# Shaping a Minibinder for a DUF1569 Protein

The target is a DUF1569 domain-containing protein from Bacteroidota.

Target sequence: MKSIFEKEALEEILTRIGQLQPNAERQWGKMNVEQMLAHCNETMLVVTDQKTTKRSLLGRIIGPIFKKDYLGEKPLRRNSPTNPQFVVVDERVFAREKELLMTLVKQFSQGGEAKCTKQAHSFFGPFTPKEWGTSTYKHLDHHLQQFGA

Its site includes a largely hydrophobic helical stretch, bordered by loops and several histidines. The binder has 63 residues and three helices.

Starting design: MLTPREQRVVDEGKRMVREHLEEHGDSPEALDELVRQAAQLVADFRGLNVEDVVAVAEGMIYA

In silico complex, binder last:
């Protein structure tokens, strides 16, 4: 499993983000590309401790059952609704969101496992720093594929 | 921090999950039913529509 804390994985993700264009077409879902970037920014703000998140009551009940698959090799399911805490429906500016995402991903990756948030994942509960590294890569990879990157 | 009522719902939900897995296993069909049962428990507690709770759970699990 790739981790965003690995230099090669960071460089790959930054290259893929950099290749996105304002007219990139989504392959699934309902967000446009700037809304997807903003969605990713909202999740990156949580893992860098710049935004707080609340634990889901349902996640406390069933989250453990699905955590292994979420952290595993199986790709994330397409066309699933987004966690309401991270839904973006308003207008966004592509260039601003792209620049911010590259900044936050660099910050998170270069801060390393020692600087991971101590917050629990909203649905799955506590993650180890290693789990944050792999799940962050997987989540970014999913949304980049969503837009052909 | 969970309220006492929230904690009771979580405890009931976890018991329901354990019993469902023991009786029905973890096939895709069994897990789909489990998600719906847990979503129903939460929807009843929160006064929400169960279909909305299921949709959110699927989004949280898979995106």
């Amino acid at each position: 499993m790739k981790s965003i804390f690995e230099k090669e994985a960071l460089e790959e993700i930054l290259t893929r983000i950099g290749q996105l264009q304002p007219n990139a077409e989504r392959q699934w879902g309902k967000m446009n590309v700037e809304q997807m970037l903003a969605h990713c920014n909202e999740t990156m703000l949580v893992v860098t401790d710049q935004k707080t998140t609340k634990r889901s009551l349902l996640g406390r009940i069933i989250g453990p059952i699905f955590k292994k698959d979420y952290l595993g090799e199986k790709p994330l399911r397409r066309n699933s609704p987004t966690n309401p805490q991270f839904v973006v429906v308003d207008e966004r500016v592509f260039a601003r969101e792209k620049e911010l995402l590259m900044t936050l991903v660099k910050q998170f990756s270069q801060g390393g496992e020692a600087k991971c948030t101590k917050q629990a994942h909203s649905f799955f509960g506590p993650f180890t720093p290693k789990e944050w590294g792999t799940s962050t890569y997987k989540h970014l990879d999913h949304h980049l594929q969503q837009f052909g990157a | 921090m969970l309220t006492p009522r929230e904690q009771r719902v979580v405890d009931e939900g976890k018991r329901m999950v354990r019993e469902h897995l023991e009786e029905h296993g973890d096939s895709p069909e069994a897990l789909d039913e489990l998600v719906r049962q847990a979503a129903q428990l939460v929807a009843d507690f929160r006064g929400l529509n169960v279909e909305d709770v299921v949709a959110v759970a699927e989004g949280m699990i898979y995106a």

Binder helices 1 and 2 cover target L57, L58, R60, I62, I65 and F66, while helix 3 and the C-terminus reach toward target R77, F123 and H139. All structures, gains, losses and neutral results here are computed estimates rather than measurements. Each mutant is made from, and compared with, the best design so far, called the incumbent.

## 1. R46Q/E58R

R46Q/E58R is predicted to leave the stability of the complex about the same. Glutamine rests against target L57 as arginine did, and binder position 58 trades a marginal contact with target S80 for one with R77. Binder L34, V56 and A57 lose packing contacts without evident net cost. The starting design remains the incumbent.

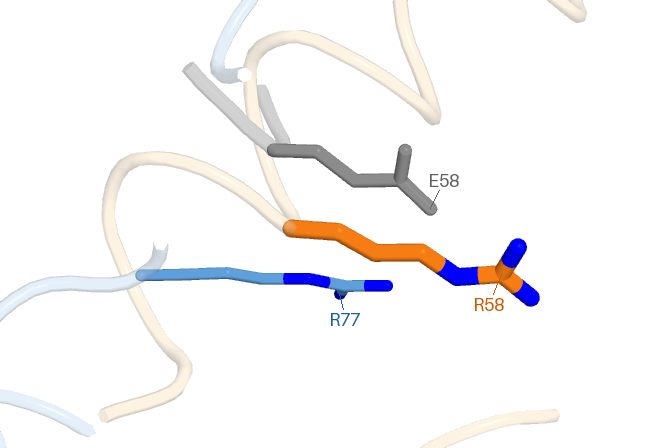
E58R near target R77, with the old side chain gray, the new one orange and the target's residues blue. Only one of the repeated predictions is pictured each time, with dashes for its possible hydrogen bonds; the text goes by what most predictions agree on, which may be fewer bonds.

## 2. G13Y

G13Y is predicted to destabilize the complex severely and is discarded. This helix 1 glycine just grazes target I61, and with tyrosine the binder cannot be placed reliably. There may be no room for a ring, although no new contacts are available to confirm this.

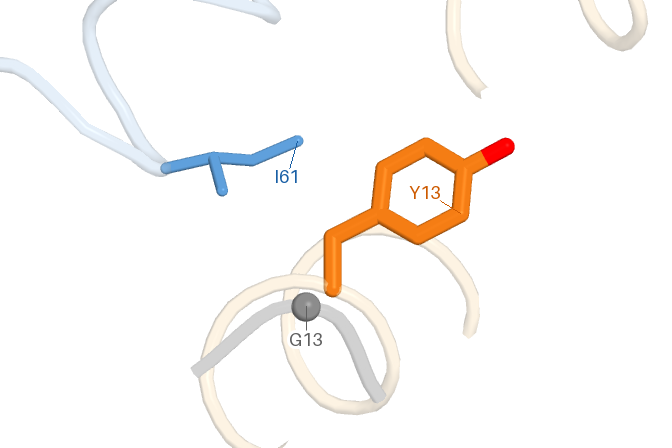
G13Y beside target I61.

## 3. L2Y/R46W

With L2Y/R46W, the prediction is a less stable complex, so neither is kept. The aromatics retain their predecessors' partners, target R60 and L57 respectively. Binder Q7 and V42 gain contacts with the same pair, but binder L34 leaves target I65 and the terminal hydrogen bond to target H139 disappears. Neither substitution can be blamed alone.

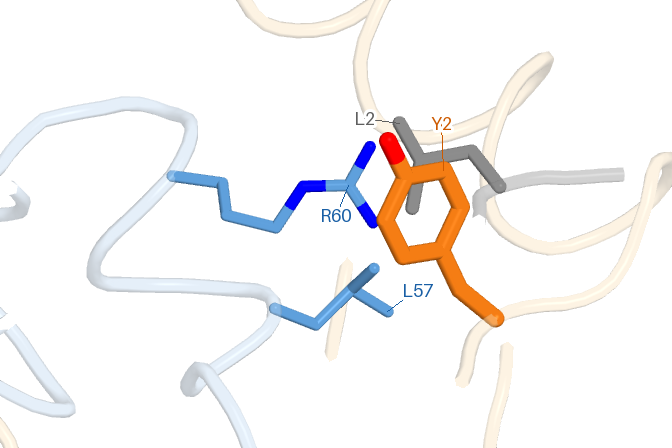
L2Y with target L57 and R60.

## 4. A63G

A63G has little predicted effect on stability, and the incumbent stands. The terminal alanine hydrogen-bonds through its backbone to target H139, whereas glycine only skims target H142 and H143. That bond therefore appears dispensable.

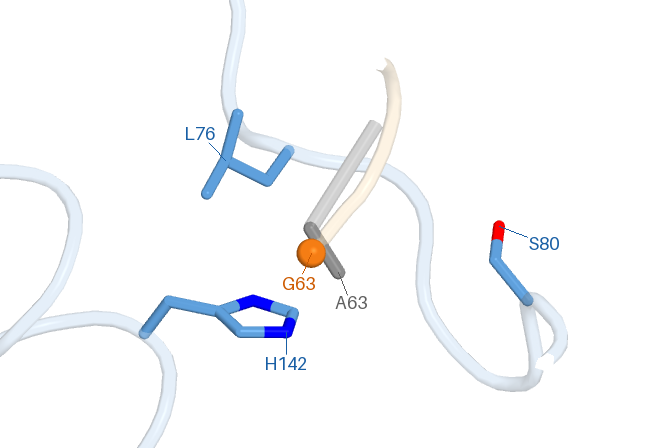
A63G with target L76, S80 and H142.

## 5. A57S/Y62E

A57S/Y62E is computed to be roughly neutral and is not adopted. Serine replaces alanine's packing on target L58 with several glancing contacts. Tyrosine's contact with target R77 gives way to a backbone-to-backbone hydrogen bond with target S80. The binder shifts, and its I61 loses target F66 and F123, so this may be an alternative fit of similar quality.

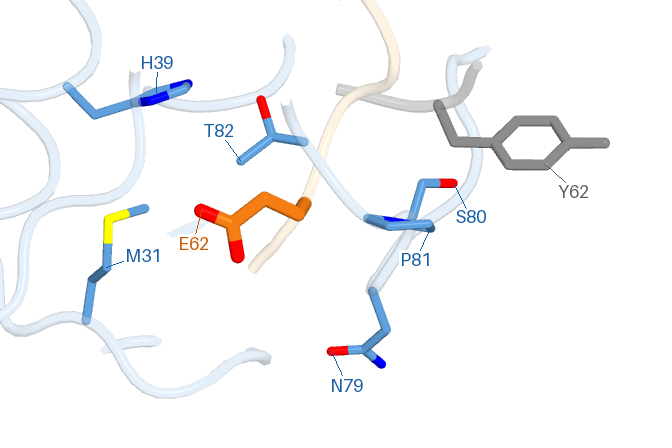
Y62E, with the old binder laid onto the new pose, near target H39, N79, S80 and P81.

## 6. E58R

On its own, E58R leaves predicted stability essentially unchanged. Either side chain merely brushes target S80, which may be why reversing the charge matters so little. The binder's L34 packing and terminal hydrogen bond are lost, and the incumbent stays.

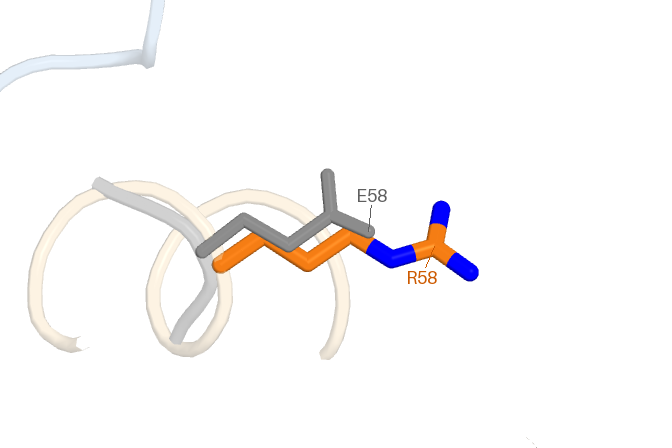
E58R, with no target residue close enough to be drawn.

## 7. A63E

A63E is predicted neither to stabilize nor to destabilize the complex appreciably. Glutamate lies against target H143 in place of alanine's backbone bond to target H139, apparently an even exchange. It is not carried forward.

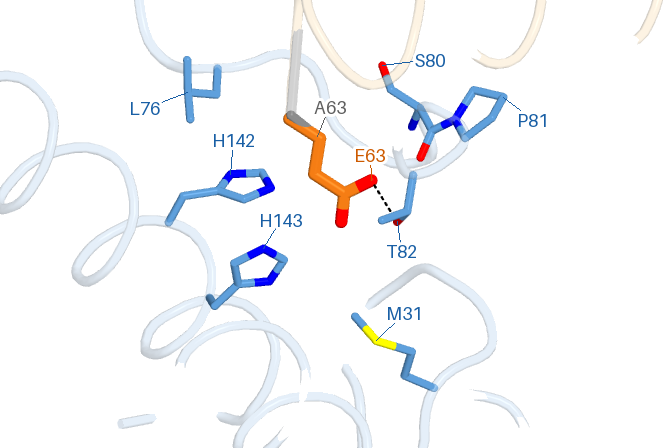
A63E among target residues including L76, S80, H142 and H143.

## 8. G59S/A63G

G59S/A63G is predicted to stabilize the complex and becomes the incumbent. Binder position 59 exchanges faint contacts with target S80 and P81 for one with H39, and the terminal glycine gives up the bond to target H139 for light contacts nearby. Binder D32 gains a salt bridge to target R77, while binder V56, A57 and M60 each lose a packing contact.

Since A63G alone is neutral, the serine seems necessary, by itself or together with the glycine. It may steady helix 3, being less flexible than the residue it replaces.

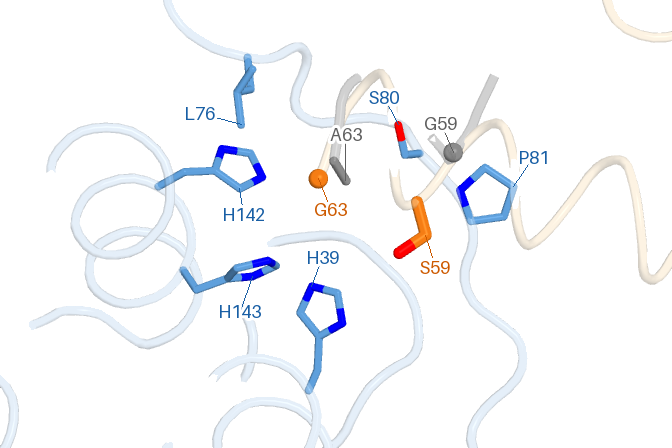
G59S and A63G with target H39, L76, S80, P81, H142 and H143.

## 9. S59T/G63L

Predicted stability falls with S59T/G63L, and the pair is dropped. Threonine packs against target P81, T82 and N83, where serine had only a slight contact with target H39. Leucine sits away from the histidines, grazing target N83. The salt bridge to target R77 is lost, which may outweigh the added packing.

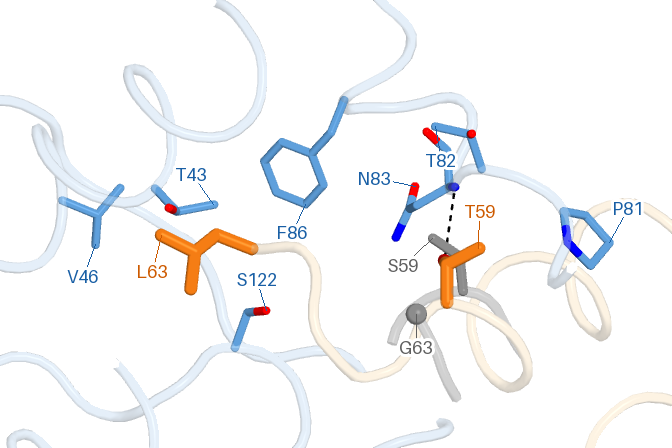
S59T and G63L, with the old binder laid onto the new pose, near target P81, T82 and N83.

## 10. R46Q

R46Q is predicted to stabilize the complex, and it joins G59S/A63G in the incumbent. Glutamine makes less contact with target L57 than arginine does, so the contacts do not explain the gain. The same substitution gave no advantage alongside E58R in mutant 1, suggesting that its value depends on the rest of the binder.

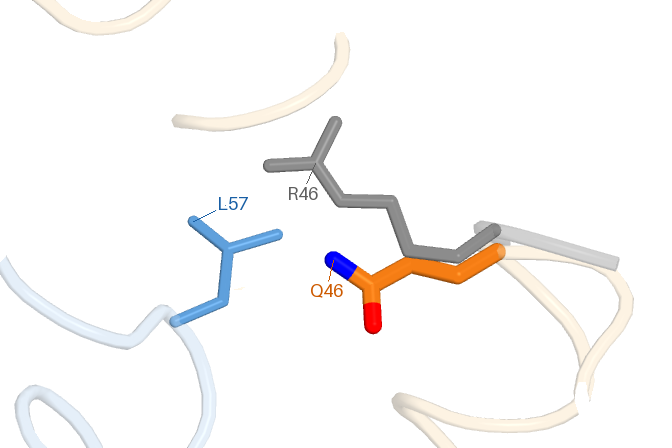
R46Q beside target L57.

## 11. A38S/I61A

A large destabilization is predicted for A38S/I61A, which is rejected. Binder position 38 stays at the edge of target L58, I61 and I62, but now offers these nonpolar residues a hydroxyl. At binder position 61, alanine keeps target F123 and gains F124 but loses F66.

New contacts form with target L58, and binder E58 takes over the salt bridge from D32. However, two of the incumbent's contacts vanish: binder V10 against target I61, and the backbone bond from binder Y62 to target H142. A poorer hydrophobic fit is plausible, with either substitution potentially responsible.

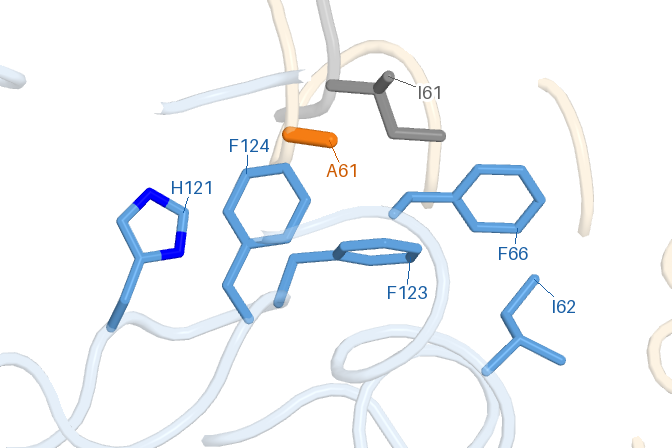
Binder I61A with target I62, F66, H121, F123 and F124.

## 12. L31N

L31N is expected to destabilize the complex, so leucine is retained. Both side chains lie against target F66, and binder V17 even gains a contact with target I61. A polar amide is probably a poorer partner for the phenyl ring than leucine's hydrocarbon.

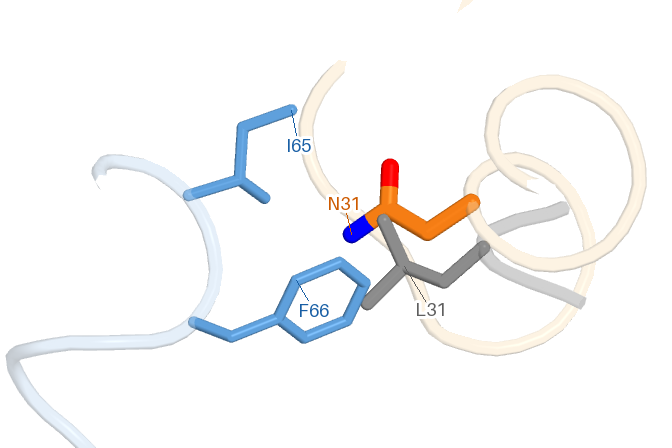
L31N with target I65 and F66.

## 13. L2R/E6N

L2R/E6N makes no appreciable difference to predicted stability, and the incumbent holds. Arginine puts a positive charge near target R60, where leucine packed, while asparagine preserves glutamate's contact with target L57. New hydrogen bonds from the binder's M1 backbone and Q7 to target R60 may offset the repulsion.

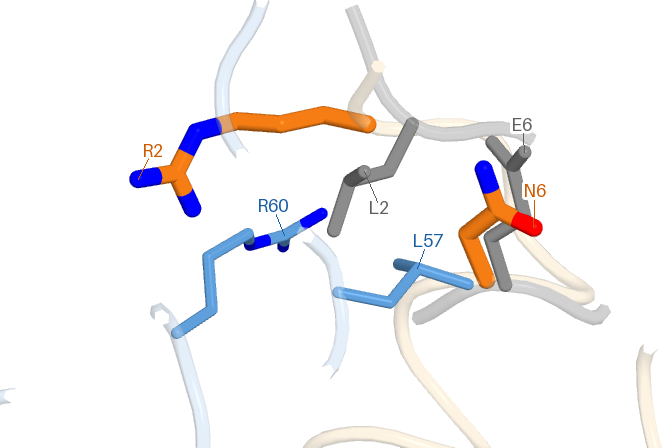
L2R and E6N with target L57 and R60.

## 14. K14E/I61R

K14E/I61R is predicted to destabilize the complex greatly and is set aside. Binder position 14 remains peripheral to target R60 and I61. Arginine at binder position 61 keeps target F66 but loses F123, and the same binder V10 and Y62 contacts disappear as in mutant 11. Placing a charge among phenylalanines is a likely cost, though K14E may contribute.

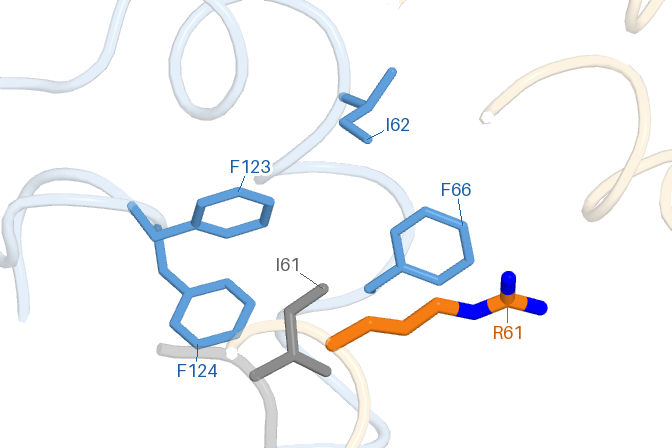
Binder I61R with target I62, F66, F123 and F124.

## 15. L31E

L31E lowers the computed stability of the complex and is not kept. Glutamate still meets target F66, and binder Y62 and G63 gain hydrogen bonds to target R77 and H143 respectively. As with asparagine, the inference is that a polar group loses access to water here and gets little in return.

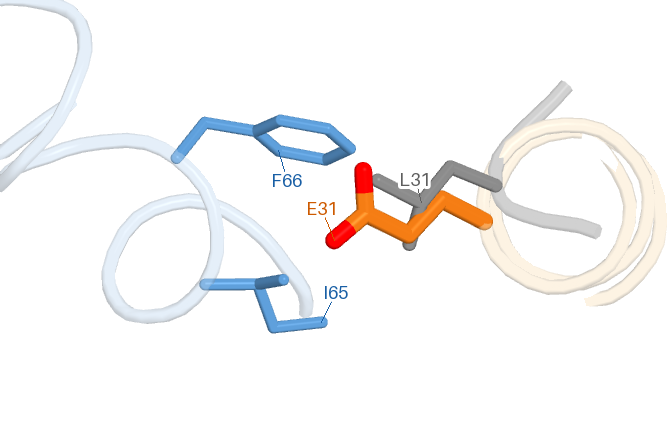
L31E with target I65 and F66.

## 16. M60S/G63A

For M60S/G63A the prediction is destabilization, leaving the incumbent in place. Serine still touches target F123, but has much less nonpolar surface to offer than methionine. Alanine turns glycine's loose contacts into a backbone bond to target H143, and further contacts appear elsewhere. Losing methionine is the likelier cause, although the substitutions are not separated in this background.

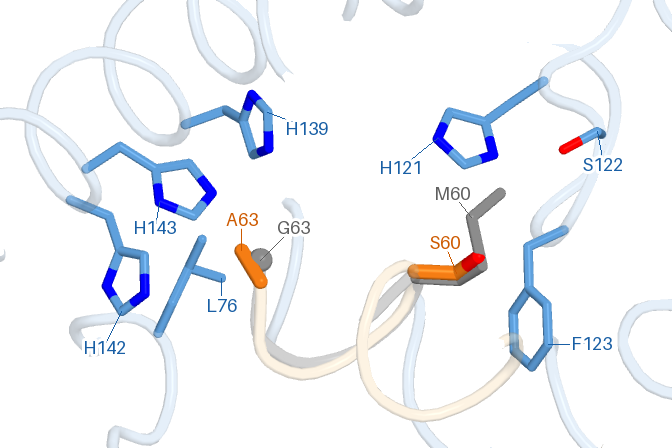
M60S and G63A near target residues including F123, H139, H142 and H143.

## 17. A38P

A38P is predicted to destabilize the complex, and alanine stays. Proline presses against target I61 and I62, which alanine only skirts. It also lacks the amide hydrogen needed within a helix, so strain in helix 2 may cost more than the closer packing returns.

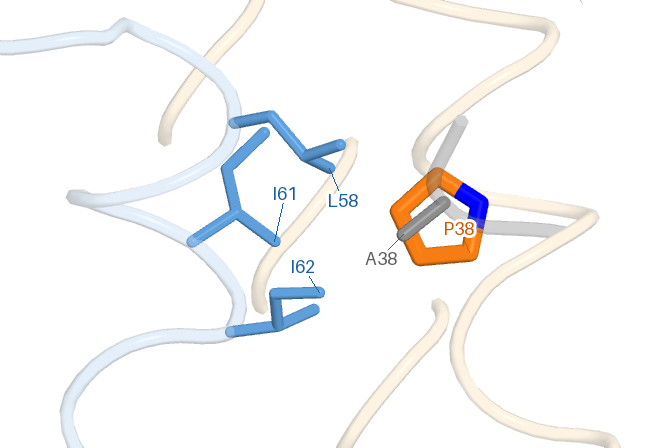
A38P with target L58, I61 and I62.

## The resulting design

The best design is mutant 10, which carries R46Q/G59S/A63G and is predicted to form a far more stable complex than the starting design.

Final sequence: MLTPREQRVVDEGKRMVREHLEEHGDSPEALDELVRQAAQLVADFQGLNVEDVVAVAESMIYG

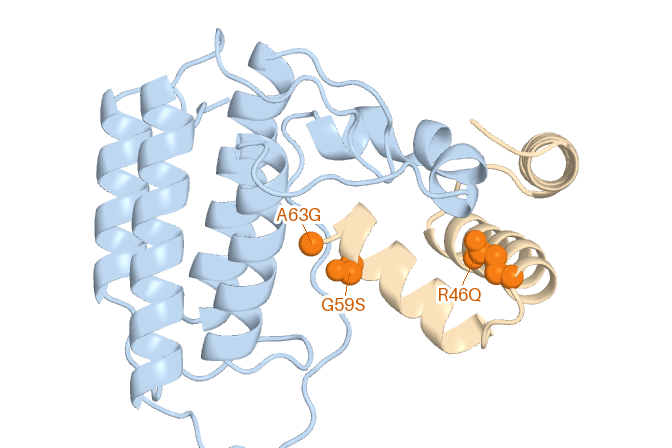
The whole final complex, with the target pale blue, the binder pale orange and the side chains that differ from the start as orange spheres.

## What this target wants from a binder

The predictions favor nonpolar side chains against target F66 and F123. Leucine at binder position 31 has the most direct support, since both polar replacements fare worse despite keeping the contact. Binder M60 and I61 also appear worth preserving, though that evidence comes from paired substitutions. Binder V10, V17, L34, V35, V42 and F45 complete the modelled hydrophobic face but are untested.

Around this face, the favored binder combines serine at 59, glycine at 63 and glutamine at 46. Its model includes a salt bridge from binder D32 to target R77 and a backbone bond from binder Y62 to target H142. Binder position 58 tolerates either charge in the starting background.

The predictions argue against tyrosine at binder position 13, proline at 38, and polar or much smaller residues facing the target's phenylalanines. They favor matching the chemistry of this surface over simply adding contacts to it.